The binder covered a mixed surface on its target, a putative integron gene cassette protein from an unclassified Hyphomicrobium. A helical stretch and its neighboring loops presented nonpolar and aromatic side chains, with charged residues scattered around them. All structures and outcomes here were predicted by computation, not observed.

Target sequence: MTNEPRHRRTGETLSEVIAQHPNELPYDAVALMHIVPTGRVNFGLTGDALTDYVRRSVRALLEAGAVPVTHIPGNGYEFTYETKYGSTIDEITEGVVKEWLTLPDDPLVLAGEGAWFARPDPKFPKYVKLD

Starting binder sequence: MRKPTIKDVEELLEEMEESNHPSKVLEKLLKMIKQFKDEEVLDRIFELVRRQVEKAAEKEDEHSKRIVFMLYIIIDEFQYARRKRRARQ

Predicted structure:
């Protein structure tokens, strides 16, 4: 899309940034703290546009095989499967966005708050521990 | 539990640079930075993060690019915090 907004530092389009979120999954977990500030600050998104960007970003992660996860206390790299958002991509996406919108609109609120995503895969045993 | 210091922030920035899984270190940094209330101290932390970005950006490998991305998330949160403070004043 030739008229999409561009990232203020890198020149990447919004669609390119959304498509890149899954690129981290082979190496690390991805959380809303990676997603929301980029849209808010580097694309200037607010309101419904910010919400749509977050929804699209979450969907991109899920379509790439990520699942919602939560931390095991005392272990920074093992996670358990988070089931509270539902089971389908649509249910999870809506649940994550709904939860995010209940958080205070204060700086640094997303310092680990809200959804985390990791790809369950034998290549990443330290990040996901499914039952 | 004692209050965090700028030294604690510096140690986490060093930890992130060496980490194979920097997302967890980023979470720790953001939670720690949130505890500082003094604007002058927060400005000093912001300058530390900017200097760390410059250091990491000198390398061109993929690990360093991921570290730079994580550090810019902190910078973005600082910029958002500044805008929110000014809007409330």
């Amino acid at each position: 899309m030739t008229n999409e907004p561009r990232h203020r530092r890198t020149g990447e389009t919004l669609s390119e940034v959304i498509a890149q979120h899954p690129n981290e999954l082979p190496y690390d977990a991805v959380a809303l703290m990676h997603i929301v500030p980029t849209g808010r600050v580097n694309f200037g998104l607010t309101g419904d546009a910010l919400t749509d960007y977050v929804r699209r970003s979450v969907r991109a992660l899920l379509e790439a095989g990520a699942v919602p996860v939560t931390h095991i206390p005392g272990n920074g790299y093992e996670f358990t499967y988070e089931t509270k958002y539902g089971s389908t991509i649509d249910e999870i996406t809506e649940g994550v966005v709904k939860e995010w919108l209940t958080l205070p609109d204060d700086p640094l609120v997303l310092a680990g708050e809200g959804a985390w995503f990791a790809r369950p895969d034998p290549k990443f045993p330290k990040y996901v521990k499914l039952d | 539990m004692r209050k965090p210091t700028i030294k604690d922030v510096e140690e986490l920035l060093e930890e992130m640079e060496e980490s194979n899984h920097p997302s967890k270190v980023l979470e720790k940094l953001l939670k720690m930075i949130k505890q500082f209330k003094d604007e002058e101290v927060l400005d000093r932390i912001f300058e530390l993060v900017r200097r760390q970005v410059e250091k990491a950006a000198e390398k061109e490998d993929e690990h360093s690019k991921r570290i730079v991305f994580m550090l810019y998330i902190i910078i973005d949160e600082f910029q958002y915090a500044r805008r929110k403070r000014r809007a409330r004043q």

The binder's second helix lay against target M33, W116 and A111, while its fourth ran past target H34, P37, R40 and P107. Each candidate made changes to the binder and was compared with the working design, the best one up to that point.

## Candidate 1: L26A and K34D

Carrying L26A and K34D, the binder was predicted to interact far more weakly than the starting design. In the second helix, L26 had rested on target M33 and K34 on target L108. Both replacements offered less hydrocarbon for packing, but the variant had no reliable pose from which to read a cause.

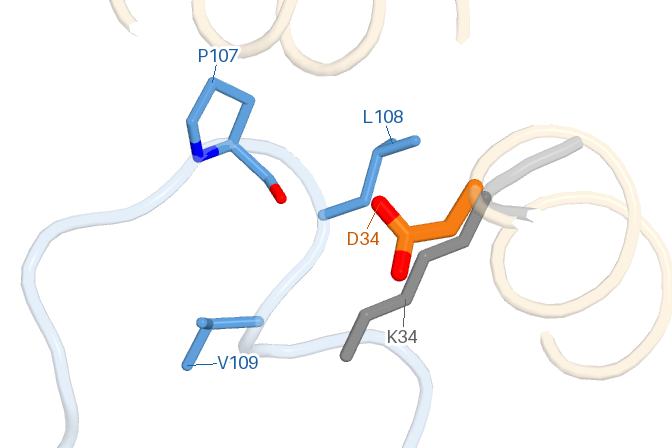
K34D laid onto the earlier design's pose near target P107, L108 and V109, with the old side chain gray, the new one orange and target residues blue. The close-ups each come from a single predicted structure, whose polar contacts are dashed; the description keeps to bonds found in a majority of the models.

## Candidate 2: L26M and E27T

The L26M and E27T variant fell far short of the working design in predicted binding. Both original residues had touched target M33, and E27 had also reached target G112 and W116. A short, branched threonine might not span that distance, though the model could not place this variant confidently or separate the changes.

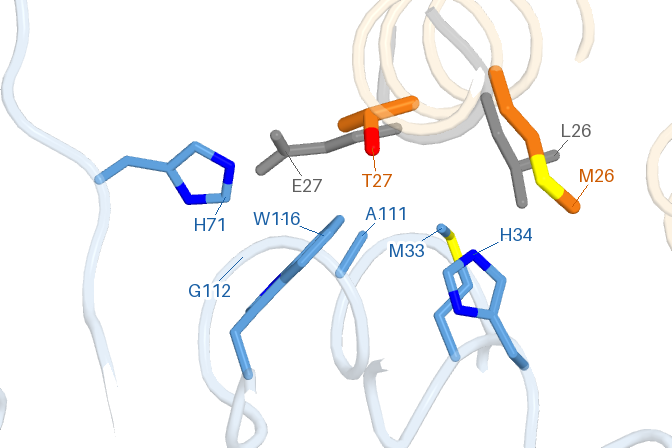
L26M and E27T near target M33, G112 and W116.

## Candidate 3: N20K and K24L

Predicted binding after N20K and K24L was better than that of the working design. Loop position 20 only grazed the target before and after. In the second helix, K24 had hydrogen-bonded to target H71 and lain against G76 and Y77, whereas leucine nestled among target Y77, F79, W116 and L130. A nonpolar side chain plausibly suited this aromatic patch, although neither change was tested alone. Both were carried forward.

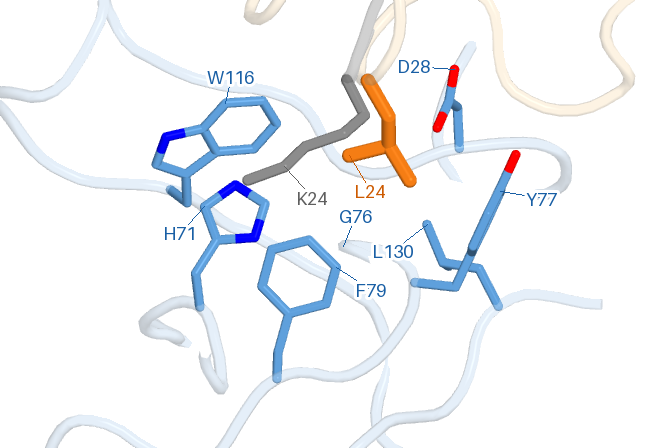
K24L among target H71, Y77, F79, W116 and L130.

## Candidate 4: Y72F and E77R

When Y72F and E77R went into the fourth helix, predicted affinity fell sharply. Y72 had leaned on target R9. Binder E77 had formed a salt bridge with target R40 and a hydrogen bond to the backbone of target L108. Reversing its charge could have caused repulsion, but with paired changes and no dependable pose, this remained an inference.

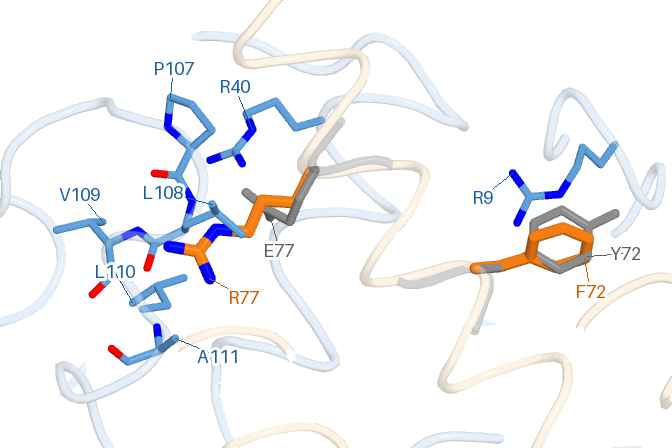
Y72F and E77R laid onto the earlier design's pose near target R9, R40 and L108.

## Candidate 5: L30Y

L30Y was predicted to impair binding severely. The second-helix leucine had fitted against target L108 and A111; tyrosine met target M33 and P107 instead. Binder M70 and D76 also lost packing on target H34 and V41, suggesting that the bulky ring disturbed how both helices sat.

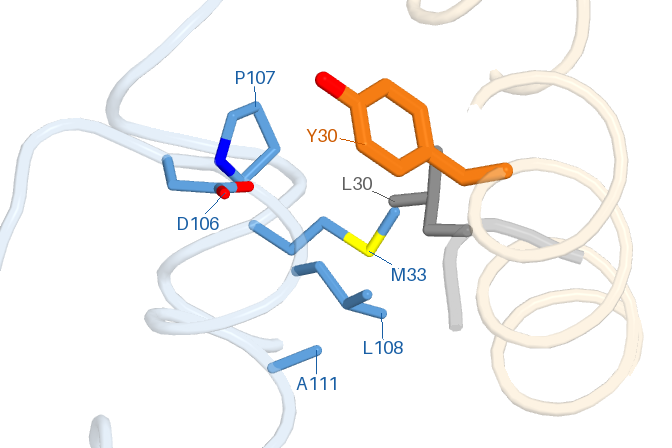
L30Y near target M33, P107, L108 and A111.

## Candidate 6: K31R

In predicted binding, the K31R variant was improved. Arginine, like lysine, reached from the second helix to target A111, and elsewhere binder S23 gained a hydrogen bond to target H34. The local contacts did not explain the gain. K31R joined the working design.

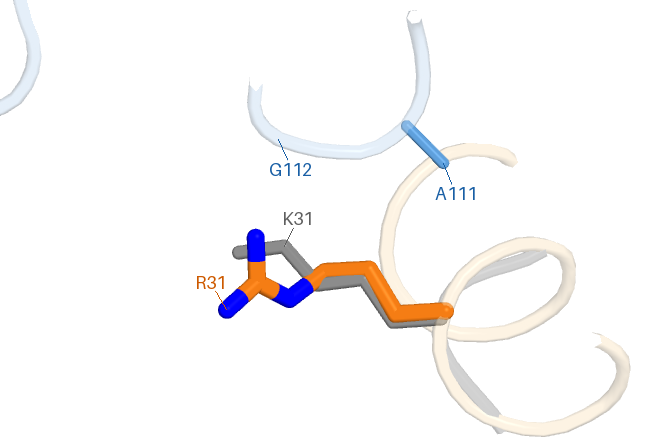
K31R beside target A111 and G112.

## Candidate 7: L26F

With L26F, the binder formed a much weaker predicted interaction than the working design. Phenylalanine kept the contact with target M33 and added target H34, but binder S23, L24 and M70 lost packing on target D28, L130 and E24, respectively. The site seemed sensitive to shape, so touching more of the target was no guarantee of a better fit.

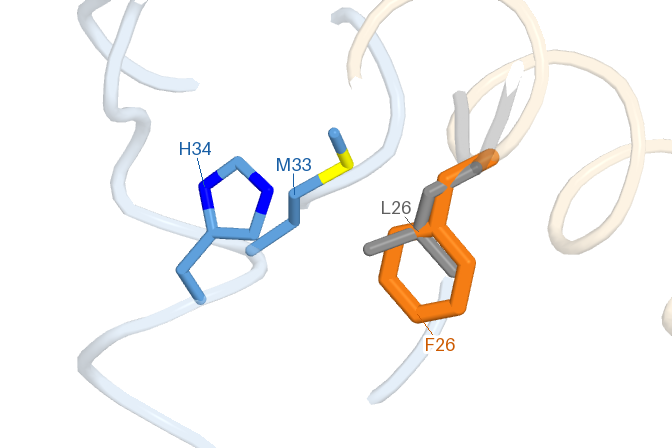
L26F beside target M33 and H34.

## Candidate 8: R66H

The R66H variant underperformed the working design in predicted binding. From the fourth helix, arginine had packed on target Y27 and formed a salt bridge with target E24. The shorter, mostly neutral histidine hydrogen-bonded to target E24 and D28, which apparently did not make up for the lost charge pair and aromatic contact.

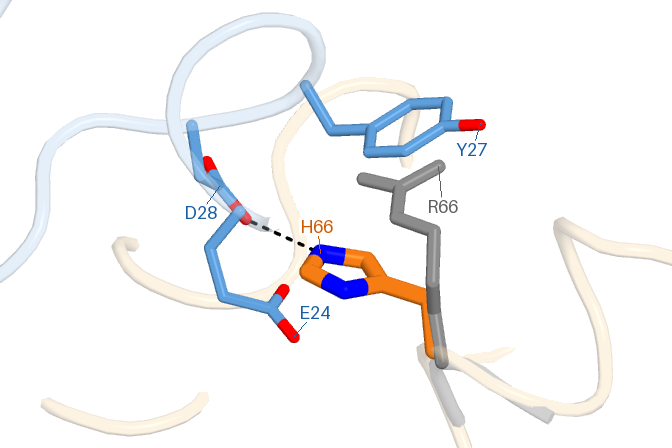
R66H near target E24, Y27 and D28.

## Candidate 9: R83A

Predicted binding after R83A was on par with the working design. Late in the fourth helix, R83 had hydrogen-bonded to the backbone of target R40 while sitting near the like charge of target R8. Alanine made no lasting contact, so the lost bond and relieved repulsion may have cancelled. R83 was retained.

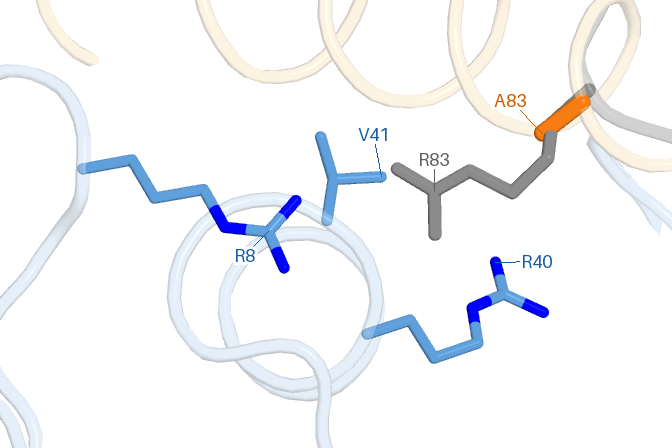
R83A near target R8, R40 and V41.

## Candidate 10: E27L and Y80F

With E27L and Y80F in the binder, predicted affinity dropped steeply. Leucine preserved the packing on target M33 and W116 and added A111. In the fourth helix, phenylalanine still met target R40, V41 and P107 but, lacking a hydroxyl, lost the hydrogen bond to target D105. That loss was a plausible cause, though E27L could also have contributed.

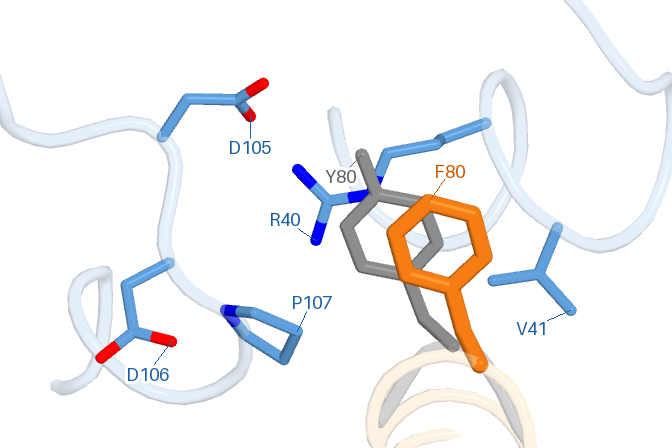
Y80F near target R40, V41, D105 and P107.

## Candidate 11: E27D and F69L

E27D with F69L was a probable impairment to binding, according to the model. Aspartate kept target M33 and W116 and hydrogen-bonded to the backbone of target G112. Fourth-helix F69 had only brushed target H34, and leucine made no steady contact. Binder S23 lost its bond to target H34, but the contacts did not clearly implicate either change.

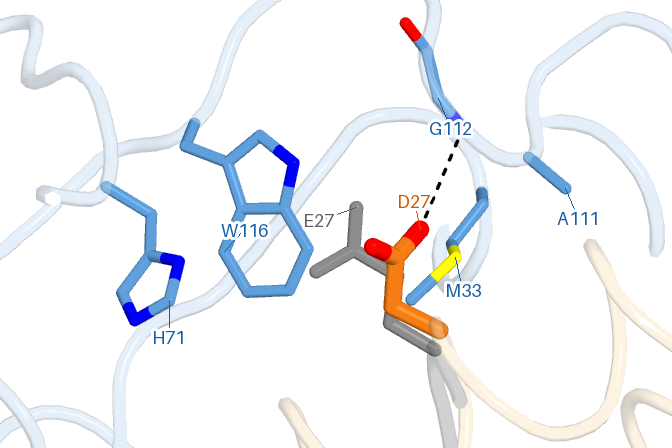
E27D near target M33, G112 and W116.

## Candidate 12: E77K

Binding-wise, the E77K variant was predicted to be badly impaired, and no trustworthy pose emerged. Glutamate had lain against target P37, P107 and L108 while pairing with target R40. This time the charge reversal stood alone, supporting the inference that a positive side chain was unwelcome beside that arginine.

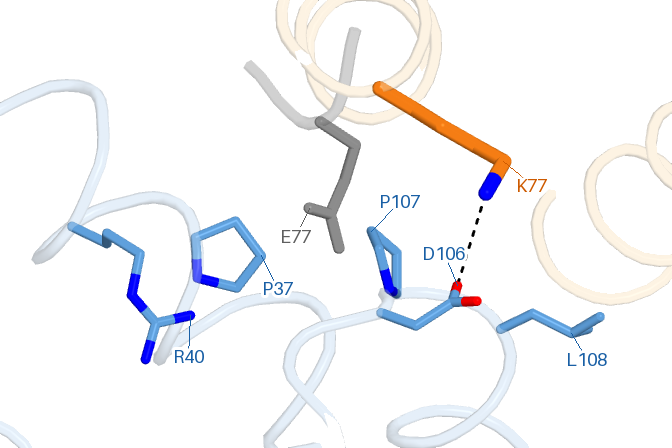
E77K near target P37, R40 and L108.

## Candidate 13: S23N and Y80M

Carrying S23N and Y80M, the binder was expected to bind far more weakly than the working design. Early in the second helix, asparagine kept serine's hydrogen bonds to target D28 and A29 but not to H34. Methionine touched only target V41, giving up target R40, D105 and P107. The missing tyrosine looked the likelier cause, without being isolated.

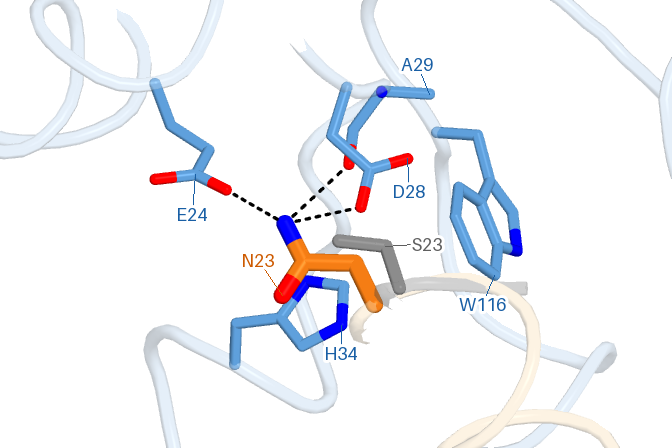
S23N near target D28, A29 and H34.

## Candidate 14: F69R and M70H

The F69R and M70H variant outperformed the working design in predicted binding. Position 69 remained marginal, now skimming target E24 instead of H34. Histidine kept methionine's packing on target E24 and H34 and hydrogen-bonded to H34, while binder S23 lost its own bond there. Greater polarity may have suited this patch, but the credit belonged to the pair. Both were carried forward.

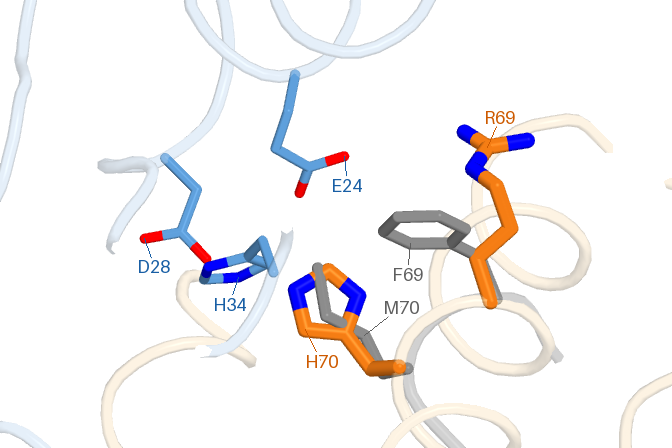
F69R and M70H near target E24, D28 and H34.

## Candidate 15: D76A

Modelled binding after D76A matched that of the working design. Alanine preserved the fourth helix's packing on target P37 and V41 but lost the hydrogen bond to target N42. That bond was apparently dispensable, or offset by small contact gains elsewhere. D76 stayed.

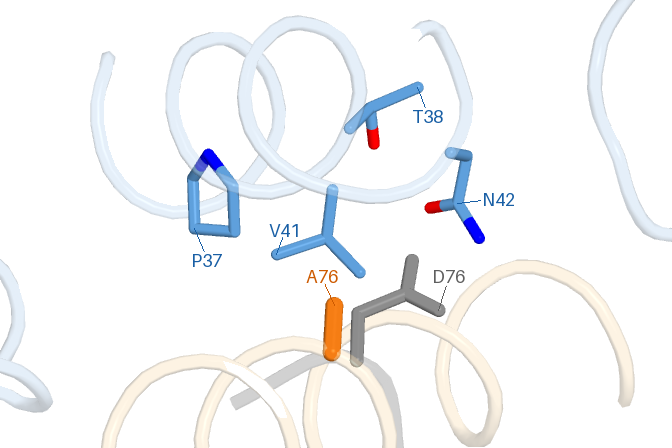
D76A near target P37, V41 and N42.

## Candidate 16: K34G and E40A

When K34G and E40A were introduced, predicted affinity held. Glycine gave up most of lysine's contact with target L108, and binder position 40, in the third helix, had no stable contact either way. The lysine's packing therefore seemed to matter little. Neither change was kept.

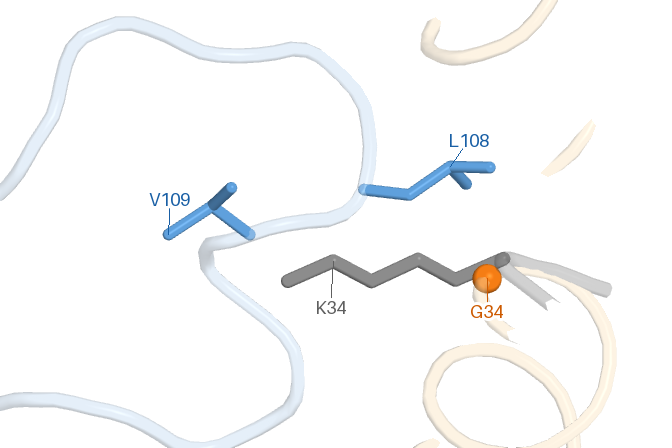
K34G near target L108 and V109.

## Candidate 17: L26F and Y72E

L26F with Y72E came out as a probable loss in modelled binding. Phenylalanine again reached target M33 and H34, and glutamate added a salt bridge with target R9. Meanwhile, binder D76 left target P37 and V41, and binder E77 lost its backbone bond to target L108. The setback was milder than with L26F alone, but the working design had changed, so Y72E could not be credited.

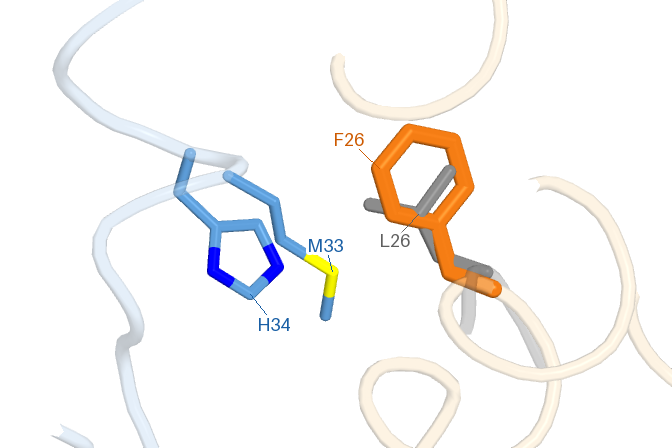
L26F beside target M33 and H34.

## Candidate 18: S23A and L26E

In predicted binding, the S23A and L26E variant was greatly impaired. Alanine kept its backbone hydrogen bond to target D28 but lost the one made by serine's hydroxyl. Glutamate hydrogen-bonded to target H34 while placing a charge against nonpolar target M33. Either the lost bond or the awkward charge could have been costly.

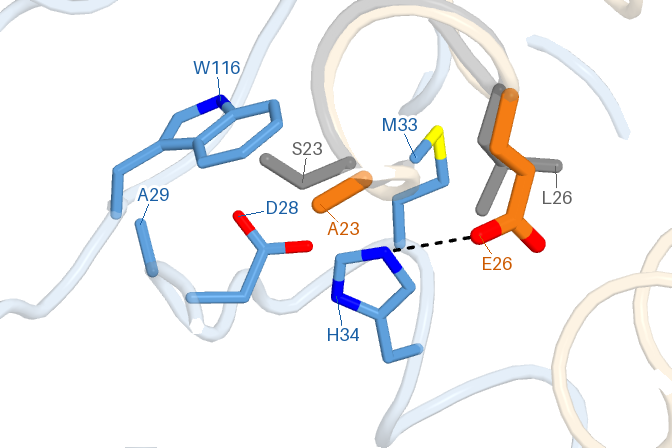
S23A and L26E near target D28, M33, H34 and W116.

## The resulting design

The best design was candidate 14, combining N20K, K24L, K31R, F69R and M70H. It was predicted to bind far better than the start, with a confidently modelled interface in which binder R31 also formed a salt bridge with target E113.

Final binder sequence: MRKPTIKDVEELLEEMEESKHPSLVLEKLLRMIKQFKDEEVLDRIFELVRRQVEKAAEKEDEHSKRIVRHLYIIIDEFQYARRKRRARQ

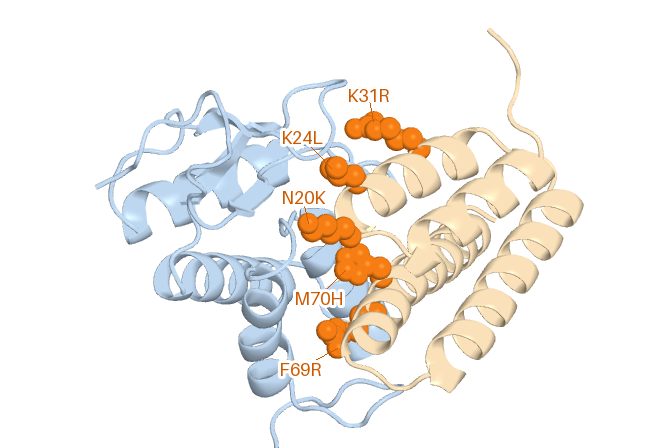
The whole final complex, with the target pale blue, the binder pale orange and side chains that differ from the start as orange spheres.

## What the predictions favored

On the binder's second helix, the predictions favored well-fitted leucines: L24 in the aromatic patch around target Y77 and W116, L26 on target M33, and L30 by target A111. Arginine was preferred to lysine at binder position 31. Binder S23, bonded to target D28, and E27, lying across target M33 and W116, seemed worth keeping, though they were only changed in pairs.

On the fourth helix, the predictions favored a long, positive R66 for target E24 and an acidic E77 near target R40 and the L108 backbone. Paired changes also supported binder H70 against target H34, alongside R69, and binder Y80 with its hydroxyl reaching target D105. Binder positions 34, 40, 76 and 83 tolerated the small replacements glycine or alanine. The clearest things to avoid were aromatic bulk at binder positions 26 and 30 and a positive charge at binder position 77.